# Substitutions in a nanobody designed against the ribonuclease P protein

The target was the ribonuclease P protein component from Gammaproteobacteria.

Target sequence: MTASNPSQALLRRTAGFPRLKRLTKAKDFGRVFANPTRSSDRYFTALSHPNTGNTARLGLTVSRRIARNAVDRNRLKRLVREVFRCQQDLPLLDFVVLANKAAPAAENRVLRDSLQRHFDILVARMD

Starting nanobody, numbered sequentially along the chain: EVQLVESGGGLVQAGGSLRLSCVASGIDFEDSIMAWYRQPPGNERDWVATIHLDLKFYADSVKGRFTVSRDNAKNTLYLQMNSLEPEDTATYYCWDLNHEIWGQGTLVTVSS

Co-folded model of the target and the binder:
């Protein structure tokens, strides 16, 4: 039900990352993978696919090969969730975000800009 | 130039196992999002499994029976198929999501 760092999220924004906005079921991931709209750069690959629910959802996993330490993986996850939470009026899309090898070494500002660009592109391509 | 070549298909009795291979060339294989799809006779292509680095995702119909894996040194994607059933009969395709390219496919026939 809760985001990984709820107190930090509350200090910056009131929008949460509740369990209803999480993409967790294999069939939902499969639906996105089978026919995605995609946006990719050296930091992230972002995929989207329409859903029939009532909110946008985010599926997120960071490979141990991208970041060996849990702290580093949690940093990347937190950044993705933060950017997702701050999107306004997202369409009914399921999003999957995968980190690429350049992401762990990049500064937070660079990663946030990359993610924002991906969400903008995926929303624009819905039309 | 990008090429994907599947192999390992064949005829197998129900309950048996097969391992499919897909050799990739012309891509940065380690960073690729790779997938297996299958097309049963007279039907559309269905998603089977996807792998990105060590992250693995499976269709519900194959979960627990099929395992996707990769060997980056050999630029090879694998699909280990166990406990095969006649409904698994299909042409299996390798897919590189980043380049939107398919292999030629390898036929798997599961007899009862």
């Amino acid at each position: 039900m809760t985001a990984s760092n709820p107190s930090q999220a509350l200090l910056r924004r009131t929008a949460g990352f509740p369990r209803l906005k999480r993409l967790t079921k294999a069939k939902d991931f499969g639906r996105v993978f089978a026919n995605p709209t995609r946006s990719s750069d050296r930091y992230f690959t972002a995929l989207s696919h329409p859903n029939t629910g009532n909110t946008a959802r985010l599926g997120l996993t960071v490979s141990r090969r991208i970041a060996r330490n849990a702290v580093d993986r949690n940093r990347l996850k937190r950044l993705v969730r933060e950017v997702f939470r701050c999107q306004q009026d997202l369409p009914l899309l399921d999003f999957v975000v995968l980190a690429n090898k350049a992401a762990p070494a990049a500064e937070n500002r660079v990663l946030r800009d990359s993610l924002q660009r991906h969400f903008d592109i995926l929303v624009a391509r819905m039309d | 130039e990008v090429q994907l070549v599947e192999s390992g298909g064949g005829l197998v009795q129900a309950g048996g196992s097969l391992r499919l291979s897909c050799v990739a060339s012309g891509i940065d294989f380690e960073d690729s999002i790779m997938a297996w799809y299958r097309q049963p006779p007279g039907n559309e292509r269905d998603w089977v499994a996807t792998i990105h680095l060590d992250l693995k995702f499976y269709a519900d119909s194959v979960k627990g029976r099929f395992t996707v894996s990769r060997d980056n040194a050999k630029n090879t994607l694998y699909l280990q198929m166990n406990s095969l059933e006649p409904e698994d009969t299909a042409t299996y395709y390798c897919w590189d999501l980043n380049h939107e390219i398919w292999g030629q496919g390898t036929l798997v026939t599961v007899s009862s």

Every structure and outcome below came from computational prediction, and none was measured.

## Round 1: glutamate 100 to asparagine

The binder with glutamate 100 changed to asparagine was predicted to bind about as avidly as the running best, then the starting design. In CDR3, Glu100 had formed a salt bridge with target Arg38, whereas neutral Asn100 held no lasting contact. Binder Trp95 gained packing on target Pro36. The salt bridge seemed dispensable, but the substitution was not kept.

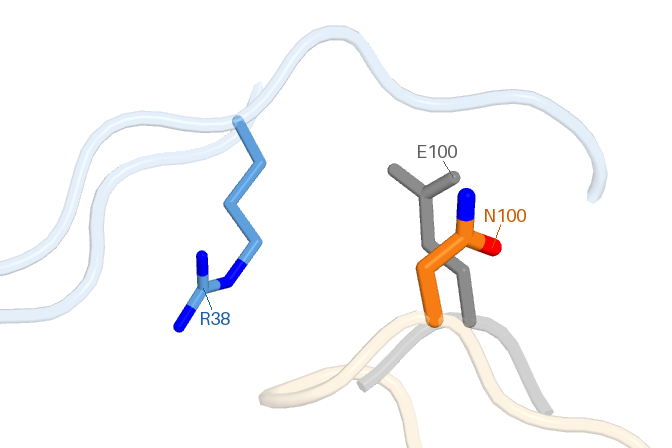
Glutamate 100 to asparagine near target Arg38, with the old side chain in gray, the new one in orange and target residues in blue. Here and below, any dashes link polar atoms that lie close in one sampled model; the text counts only contacts that most of the models share.

## Round 2: aspartate 54 to alanine, leucine 97 to serine

For aspartate 54 to alanine with leucine 97 to serine, the predicted result was a large loss of binding relative to the running best. In CDR2, Asp54 had hydrogen-bonded to target Ser63 and lain against Arg65. In CDR3, Leu97 had rested on target Pro36 and Leu47. The variant could not be placed reliably on the target. Losing either the carboxylate or the hydrophobic side chain could have been responsible.

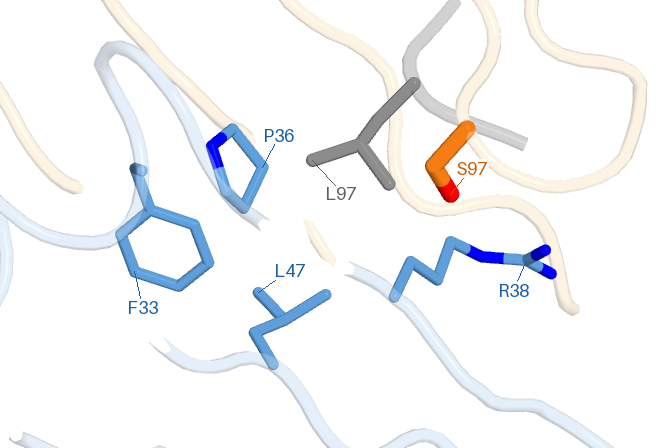
Leucine 97 to serine, with target Phe33, Pro36, Arg38 and Leu47.

## Round 3: aspartate 31 to serine, tyrosine 58 to leucine

Under aspartate 31 to serine and tyrosine 58 to leucine, modelled binding was essentially unaffected. Ser31 in CDR1 gave up the aspartate's contact with target Lys101, while CDR2 position 58 only grazed target Ala26 with either side chain. Binder Leu53 picked up target Arg65. Both substituted positions appeared peripheral, and the running best stayed.

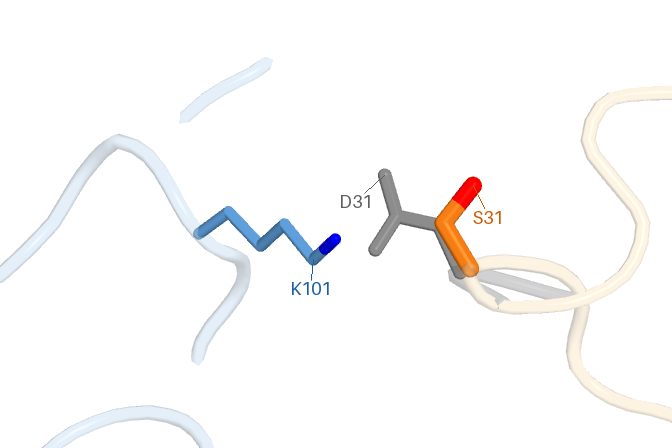
Aspartate 31 to serine, with target Lys101.

## Round 4: leucine 55 to tryptophan

The leucine 55 to tryptophan variant was built from the running best and was predicted to be the weaker binder. Trp55 in CDR2 retained the leucine's contacts with target Thr61, Val62 and Ser63 and added Leu98. Elsewhere, binder Trp47 left target Phe33, binder Asn98 lost its backbone hydrogen bond to target Arg38, and binder Glu30 switched its salt bridge from target Lys101 to Arg65. The bulky indole probably gained its reach by unsettling the rest of the interface.

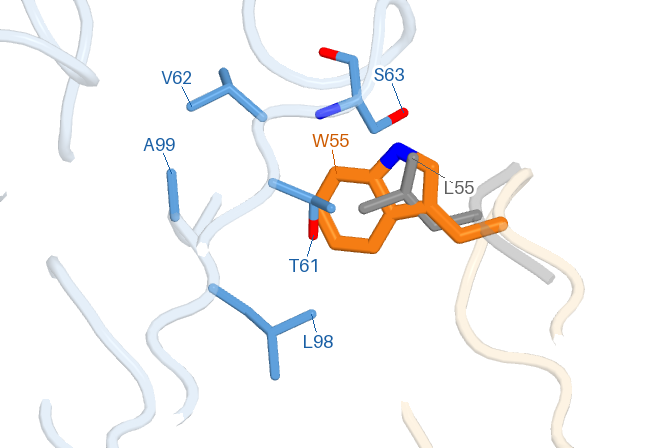
Leucine 55 to tryptophan, with target Thr61, Val62, Ser63 and Leu98.

## Round 5: threonine 50 to lysine, histidine 52 to valine

With threonine 50 changed to lysine and histidine 52 to valine, the binder was expected to bind far less avidly than the running best. These CDR2 residues had touched target Phe33 and Leu98, respectively, and no trustworthy complex emerged without them. A long, charged lysine may have fitted poorly against the hydrophobic surface, but its effect could not be separated from the valine's.

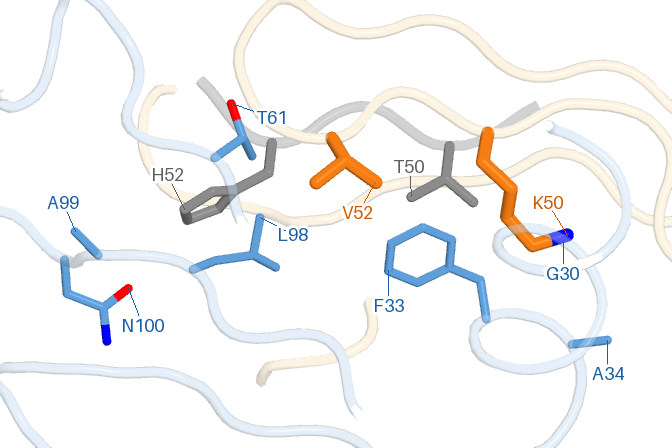
Threonine 50 to lysine and histidine 52 to valine, with target Phe33, Thr61, Leu98 and Asn100.

## Round 6: phenylalanine 57 to aspartate, leucine 97 to isoleucine

Combining phenylalanine 57 to aspartate with leucine 97 to isoleucine gave a large predicted loss of binding. Phe57 in CDR2 had nestled against Phe29 and Phe33 on a target helix, and the variant's placement was too uncertain to assign new contacts. Burying a carboxylate against aromatic rings is generally costly, though the branching of isoleucine might also have disturbed the fit at target Pro36 and Leu47.

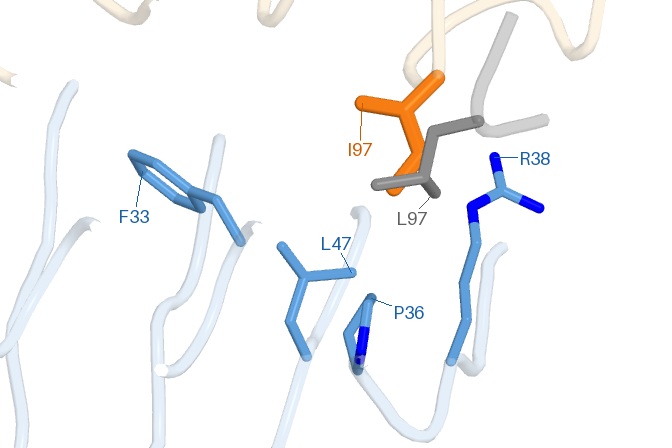
Leucine 97 to isoleucine, with target Pro36, Arg38 and Leu47.

## Round 7: phenylalanine 57 to isoleucine, leucine 97 to phenylalanine

Under phenylalanine 57 to isoleucine and leucine 97 to phenylalanine, predicted binding was worse. Ile57 still met target Phe29 and Phe33. Phe97 kept target Leu47 and made a backbone hydrogen bond to Arg38, but no longer covered Pro36. Binder Asn98 lost its own bond to Arg38, and binder Leu55 left target Ser63. Both replacements were hydrophobic, suggesting that shape also mattered at one or both sites.

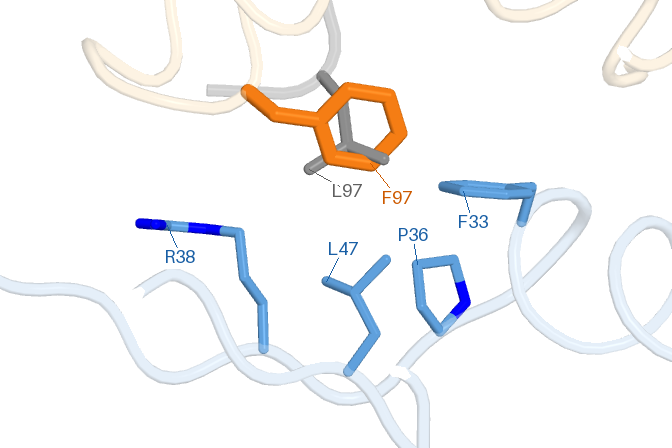
Leucine 97 to phenylalanine, with target Pro36, Arg38 and Leu47.

## Round 8: leucine 53 to tyrosine

The leucine 53 to tyrosine variant was predicted to be a stronger binder than the running best. Leu53 in CDR2 had touched Ser63 and Ile66 in a target loop, and Tyr53 extended this to Arg65. A flat ring plausibly suited that partly polar surface, enough to outweigh the lost salt bridge from binder Glu30 to target Lys101 and the lost packing of binder Ile33 on target Leu98. This variant became the running best.

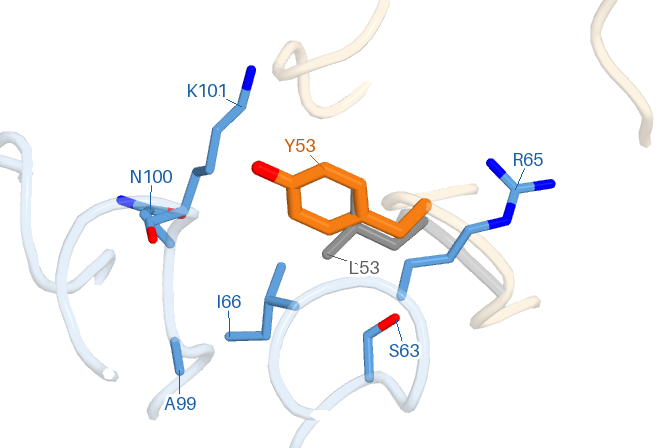
Leucine 53 to tyrosine, with target Ser63, Arg65, Ile66 and Lys101.

## Round 9: threonine 50 to phenylalanine, aspartate 54 to phenylalanine

The binder with threonine 50 to phenylalanine and aspartate 54 to phenylalanine was predicted to bind far less avidly than the running best. Phe50 still met target Phe33, and binder Ile33 regained target Leu98. Phe54, unable to make the aspartate's hydrogen bond, merely brushed target Ser63 and Arg65. The missing polar anchor was a plausible cause, as was crowding at position 50.

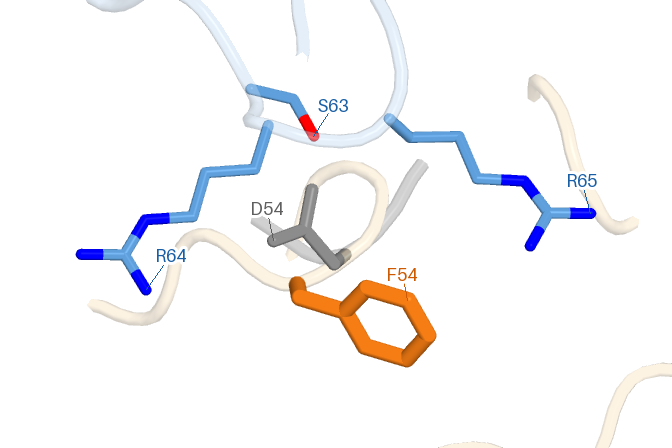
Aspartate 54 to phenylalanine, with target Ser63, Arg64 and Arg65.

## Round 10: asparagine 98 to isoleucine, glutamate 100 to asparagine

For asparagine 98 to isoleucine with glutamate 100 to asparagine, the computed result was a gain in binding over the running best. In CDR3, Ile98 exchanged a backbone hydrogen bond to target Arg38 for packing on Thr45, and Asn100 lay against Arg38 without a salt bridge. Binder Ile33, Tyr37 and Trp95 gained contact with target Leu98, Ala34 and Pro36, respectively. Since Asn100 alone had been neutral in an earlier background, hydrophobic cover of the target strand by Ile98 was the likelier cause. Both substitutions were carried forward.

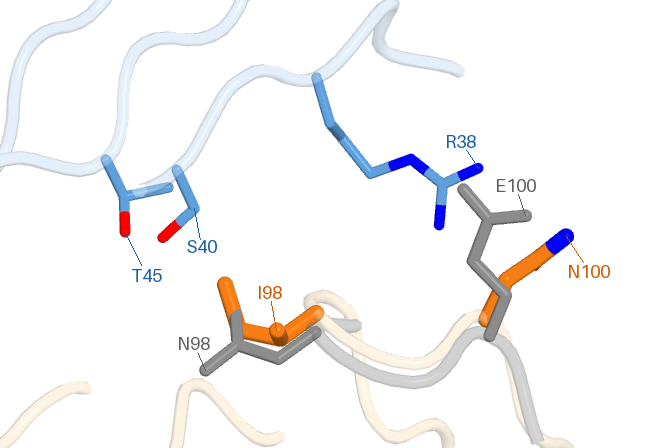
Asparagine 98 to isoleucine and glutamate 100 to asparagine, with target Arg38, Ser40 and Thr45.

## Round 11: aspartate 54 to tyrosine, leucine 97 to histidine

Under aspartate 54 to tyrosine and leucine 97 to histidine, modelled binding was much worse. Tyr54 touched target Arg65 but lacked the hydrogen bond to Ser63. His97 kept target Pro36 and the backbone bond to Arg38 that Leu97 by then made, but lost packing on Arg38 and Leu47. Binder Trp95 also left Pro36. The polar imidazole may have suited this patch poorly, although the loss of Asp54 again confounded the comparison.

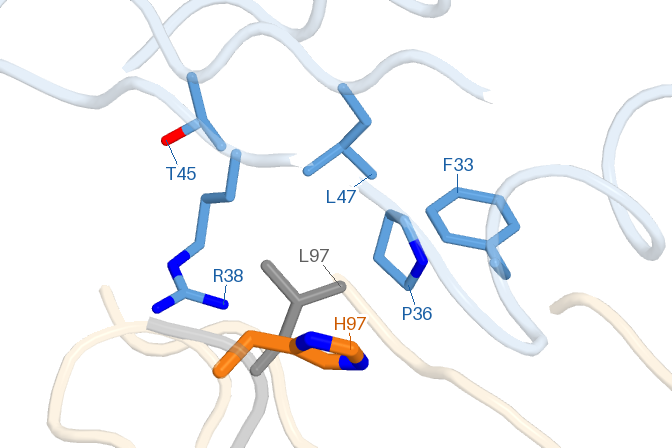
Leucine 97 to histidine, with target Pro36, Arg38 and Leu47.

## Round 12: isoleucine 33 to phenylalanine, asparagine 100 to valine

The variant with isoleucine 33 to phenylalanine and asparagine 100 to valine was predicted to be much the weaker binder. In CDR1, the new ring kept the isoleucine's contacts with target Thr45 and Leu98 and reached the target's own Phe33. Val100 scarcely met target Arg38. Binder His52 lost target Leu98 and binder Tyr53 lost target Ser63, hinting that the larger residue 33 had displaced CDR2, though the valine could also have contributed.

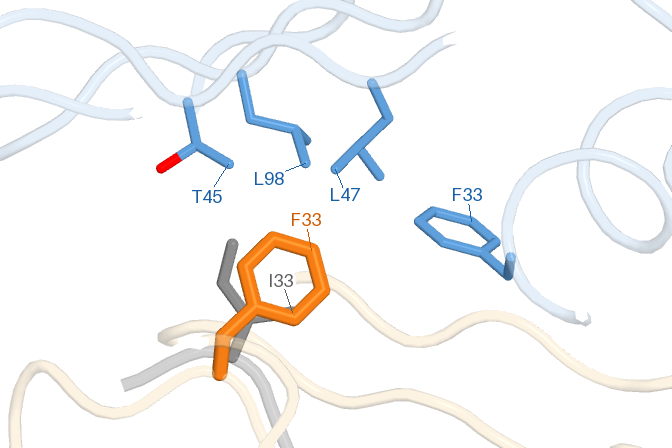
Isoleucine 33 to phenylalanine, with target Phe33, Thr45 and Leu98.

## Round 13: tyrosine 53 to phenylalanine, isoleucine 98 to asparagine

With tyrosine 53 changed to phenylalanine and isoleucine 98 to asparagine, the binder was expected to bind less avidly than the running best. Phe53 preserved the ring's packing but lacked the hydrogen bond Tyr53 had acquired to the backbone of target Lys101. Asn98 only skimmed target Ser40 and Thr45, and binder Tyr37 lost its packing on target Ala34. The result was consistent with a preference for a hydrophobic residue 98, without isolating it.

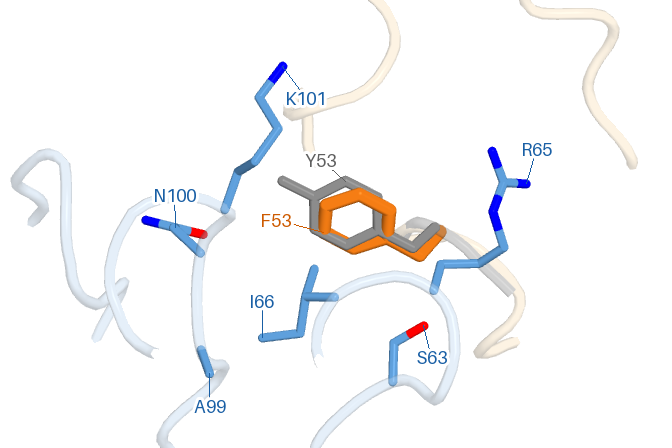
Tyrosine 53 to phenylalanine, with target Ser63, Arg65, Ile66 and Lys101.

## Round 14: phenylalanine 57 to glycine

For phenylalanine 57 to glycine, the predicted result was a large loss of binding relative to the running best. With no side chain, position 57 left target Phe29 and Phe33 uncovered. Framework Tyr37 lost its hydrogen bond to the backbone of target Phe33 and its packing on Ala34, and binder His52 lost a hydrogen bond to target Asn100. This single substitution suggested that the ring helped seat the whole binder.

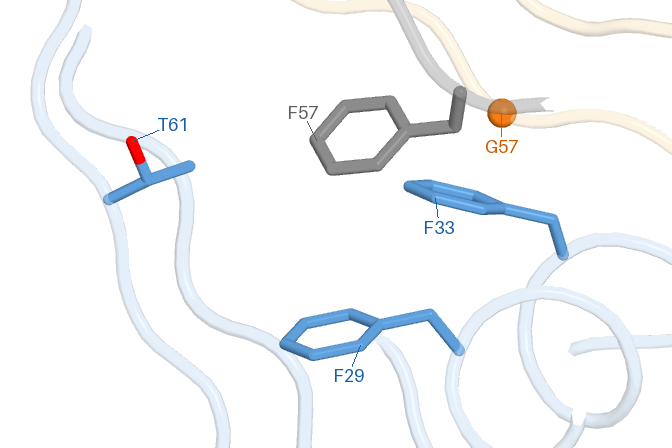
Phenylalanine 57 to glycine, with target Phe29, Phe33 and Thr61.

## Round 15: aspartate 54 to arginine, phenylalanine 57 to leucine

Under aspartate 54 to arginine and phenylalanine 57 to leucine, computed binding was much worse. Arg54 found no stable partner, perhaps being repelled by target Arg65. Leu57 touched target Ala26 and Gly30 as well as Phe29 and Phe33, but binder His52, Leu55 and Leu97 lost interactions with target Asn100, Ser63 and Arg38, respectively. Wider contact at one position did not ensure a better overall fit.

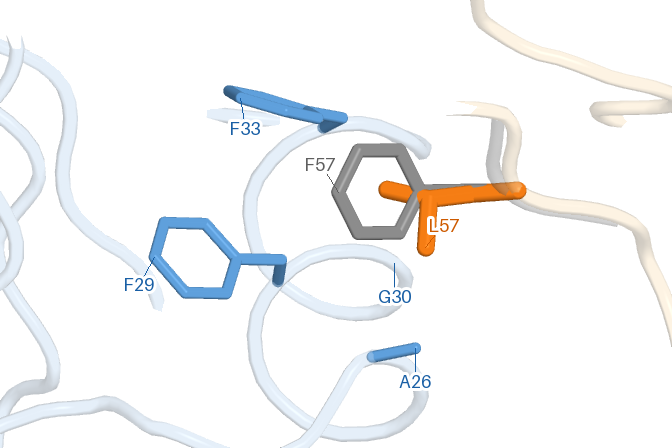
Phenylalanine 57 to leucine, with the old binder laid onto the new pose beside target Ala26, Phe29, Gly30 and Phe33.

## Round 16: isoleucine 33 to valine, phenylalanine 57 to tryptophan

The variant with isoleucine 33 to valine and phenylalanine 57 to tryptophan was predicted to be the stronger binder. Val33 kept target Leu98 but gave up Thr45, while Trp57 retained target Phe29 and Phe33 and extended to Leu98. Binder Leu97 lost its packing on target Arg38. The broader indole may have filled the hydrophobic patch more completely, but neither substitution was tried alone. Both entered the running best.

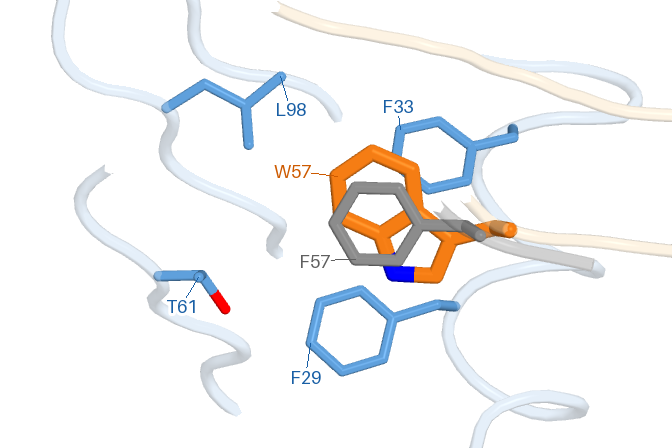
Phenylalanine 57 to tryptophan, with target Phe29, Phe33 and Leu98.

## Round 17: aspartate 31 to phenylalanine

The binder with aspartate 31 changed to phenylalanine was predicted to bind less avidly than the running best. By this stage, Asp31 lay against target Asn100 and hydrogen-bonded to the backbone of Lys101. Phe31 offered only packing on Lys101, although binder Leu97 regained target Arg38. Given the earlier tolerance of serine, this site seemed to prefer a small polar residue.

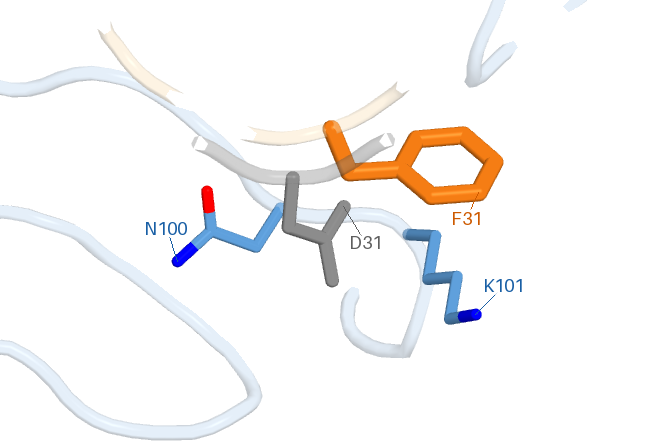
Aspartate 31 to phenylalanine, with target Asn100 and Lys101.

## Round 18: aspartate 31 to asparagine, tyrosine 53 to phenylalanine

For aspartate 31 to asparagine with tyrosine 53 to phenylalanine, the predicted result was parity in binding with the running best. Asn31 reproduced the aspartate's contacts without its charge. Phe53 kept target Ser63, Arg65 and Ile66 and replaced the hydrogen bond to Lys101 with packing. Neither charge nor hydroxyl appeared essential, which pointed toward position 98 as the source of the loss in round 13. The running best was retained.

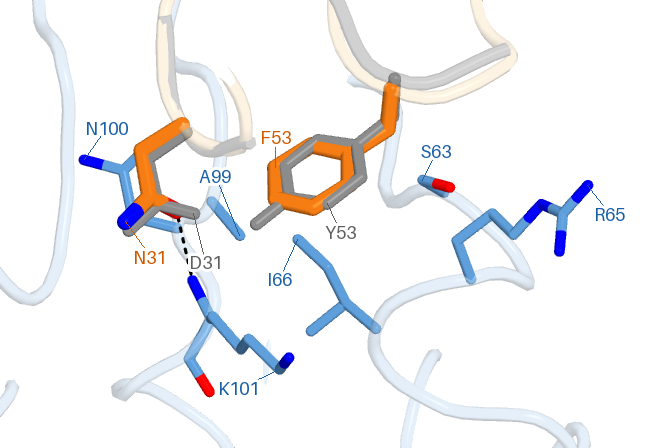
Aspartate 31 to asparagine and tyrosine 53 to phenylalanine, with target Arg65, Ile66, Asn100 and Lys101.

## Round 19: tyrosine 53 to histidine, asparagine 100 to aspartate

Under tyrosine 53 to histidine and asparagine 100 to aspartate, modelled binding was essentially unaffected. The smaller ring of His53 retained only target Ile66, while binder Asp100 added a salt bridge to its packing on target Arg38. The changes may have offset each other, or both may have mattered little; the contacts could not distinguish these readings. Neither was kept.

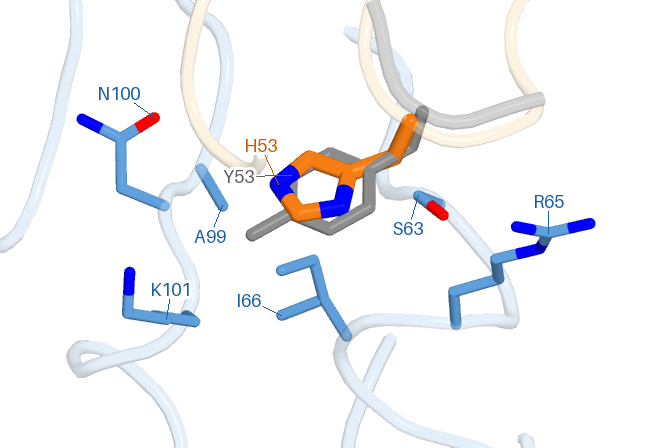
Tyrosine 53 to histidine, with target Ser63, Arg65, Ile66 and Lys101.

## The resulting design

The best design was that of round 16, with a confidently modelled interface and far better predicted binding than the start. It carried isoleucine 33 to valine, leucine 53 to tyrosine, phenylalanine 57 to tryptophan, asparagine 98 to isoleucine and glutamate 100 to asparagine.

Its sequence: EVQLVESGGGLVQAGGSLRLSCVASGIDFEDSVMAWYRQPPGNERDWVATIHYDLKWYADSVKGRFTVSRDNAKNTLYLQMNSLEPEDTATYYCWDLIHNIWGQGTLVTVSS

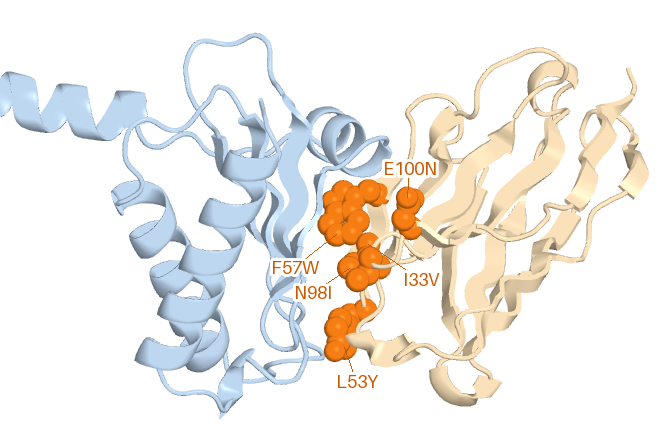
The whole final complex, with the target in pale blue, the binder in pale orange and side chains that differ from the start as orange spheres.

## What the target asked of a binder

The predictions favored hydrophobic cover of target Phe29, Phe33 and Leu98. A large aromatic at binder position 57 served best, with Val33, Tyr37, Trp47, Thr50 and His52 making the surrounding contacts. In CDR3, they favored Leu97 against target Pro36 and Leu47, and Ile98 against Ser40 and Thr45.

Along the target loop from Ser63 to Ile66, they favored an aromatic ring at binder position 53, aspartate at 54 and leucine at 55. Every variant lacking Asp54 or Leu97 fared worse, though each also carried a second substitution. Binder positions 31 and 100 accepted either acidic or neutral polar residues, so salt bridges to the target appeared optional.

The predictions argued against removing the ring at binder position 57, or placing tryptophan at 55 or phenylalanine at 31. Less directly, they disfavored extra bulk at 33 and 50, and charged residues against the target's hydrophobic patch.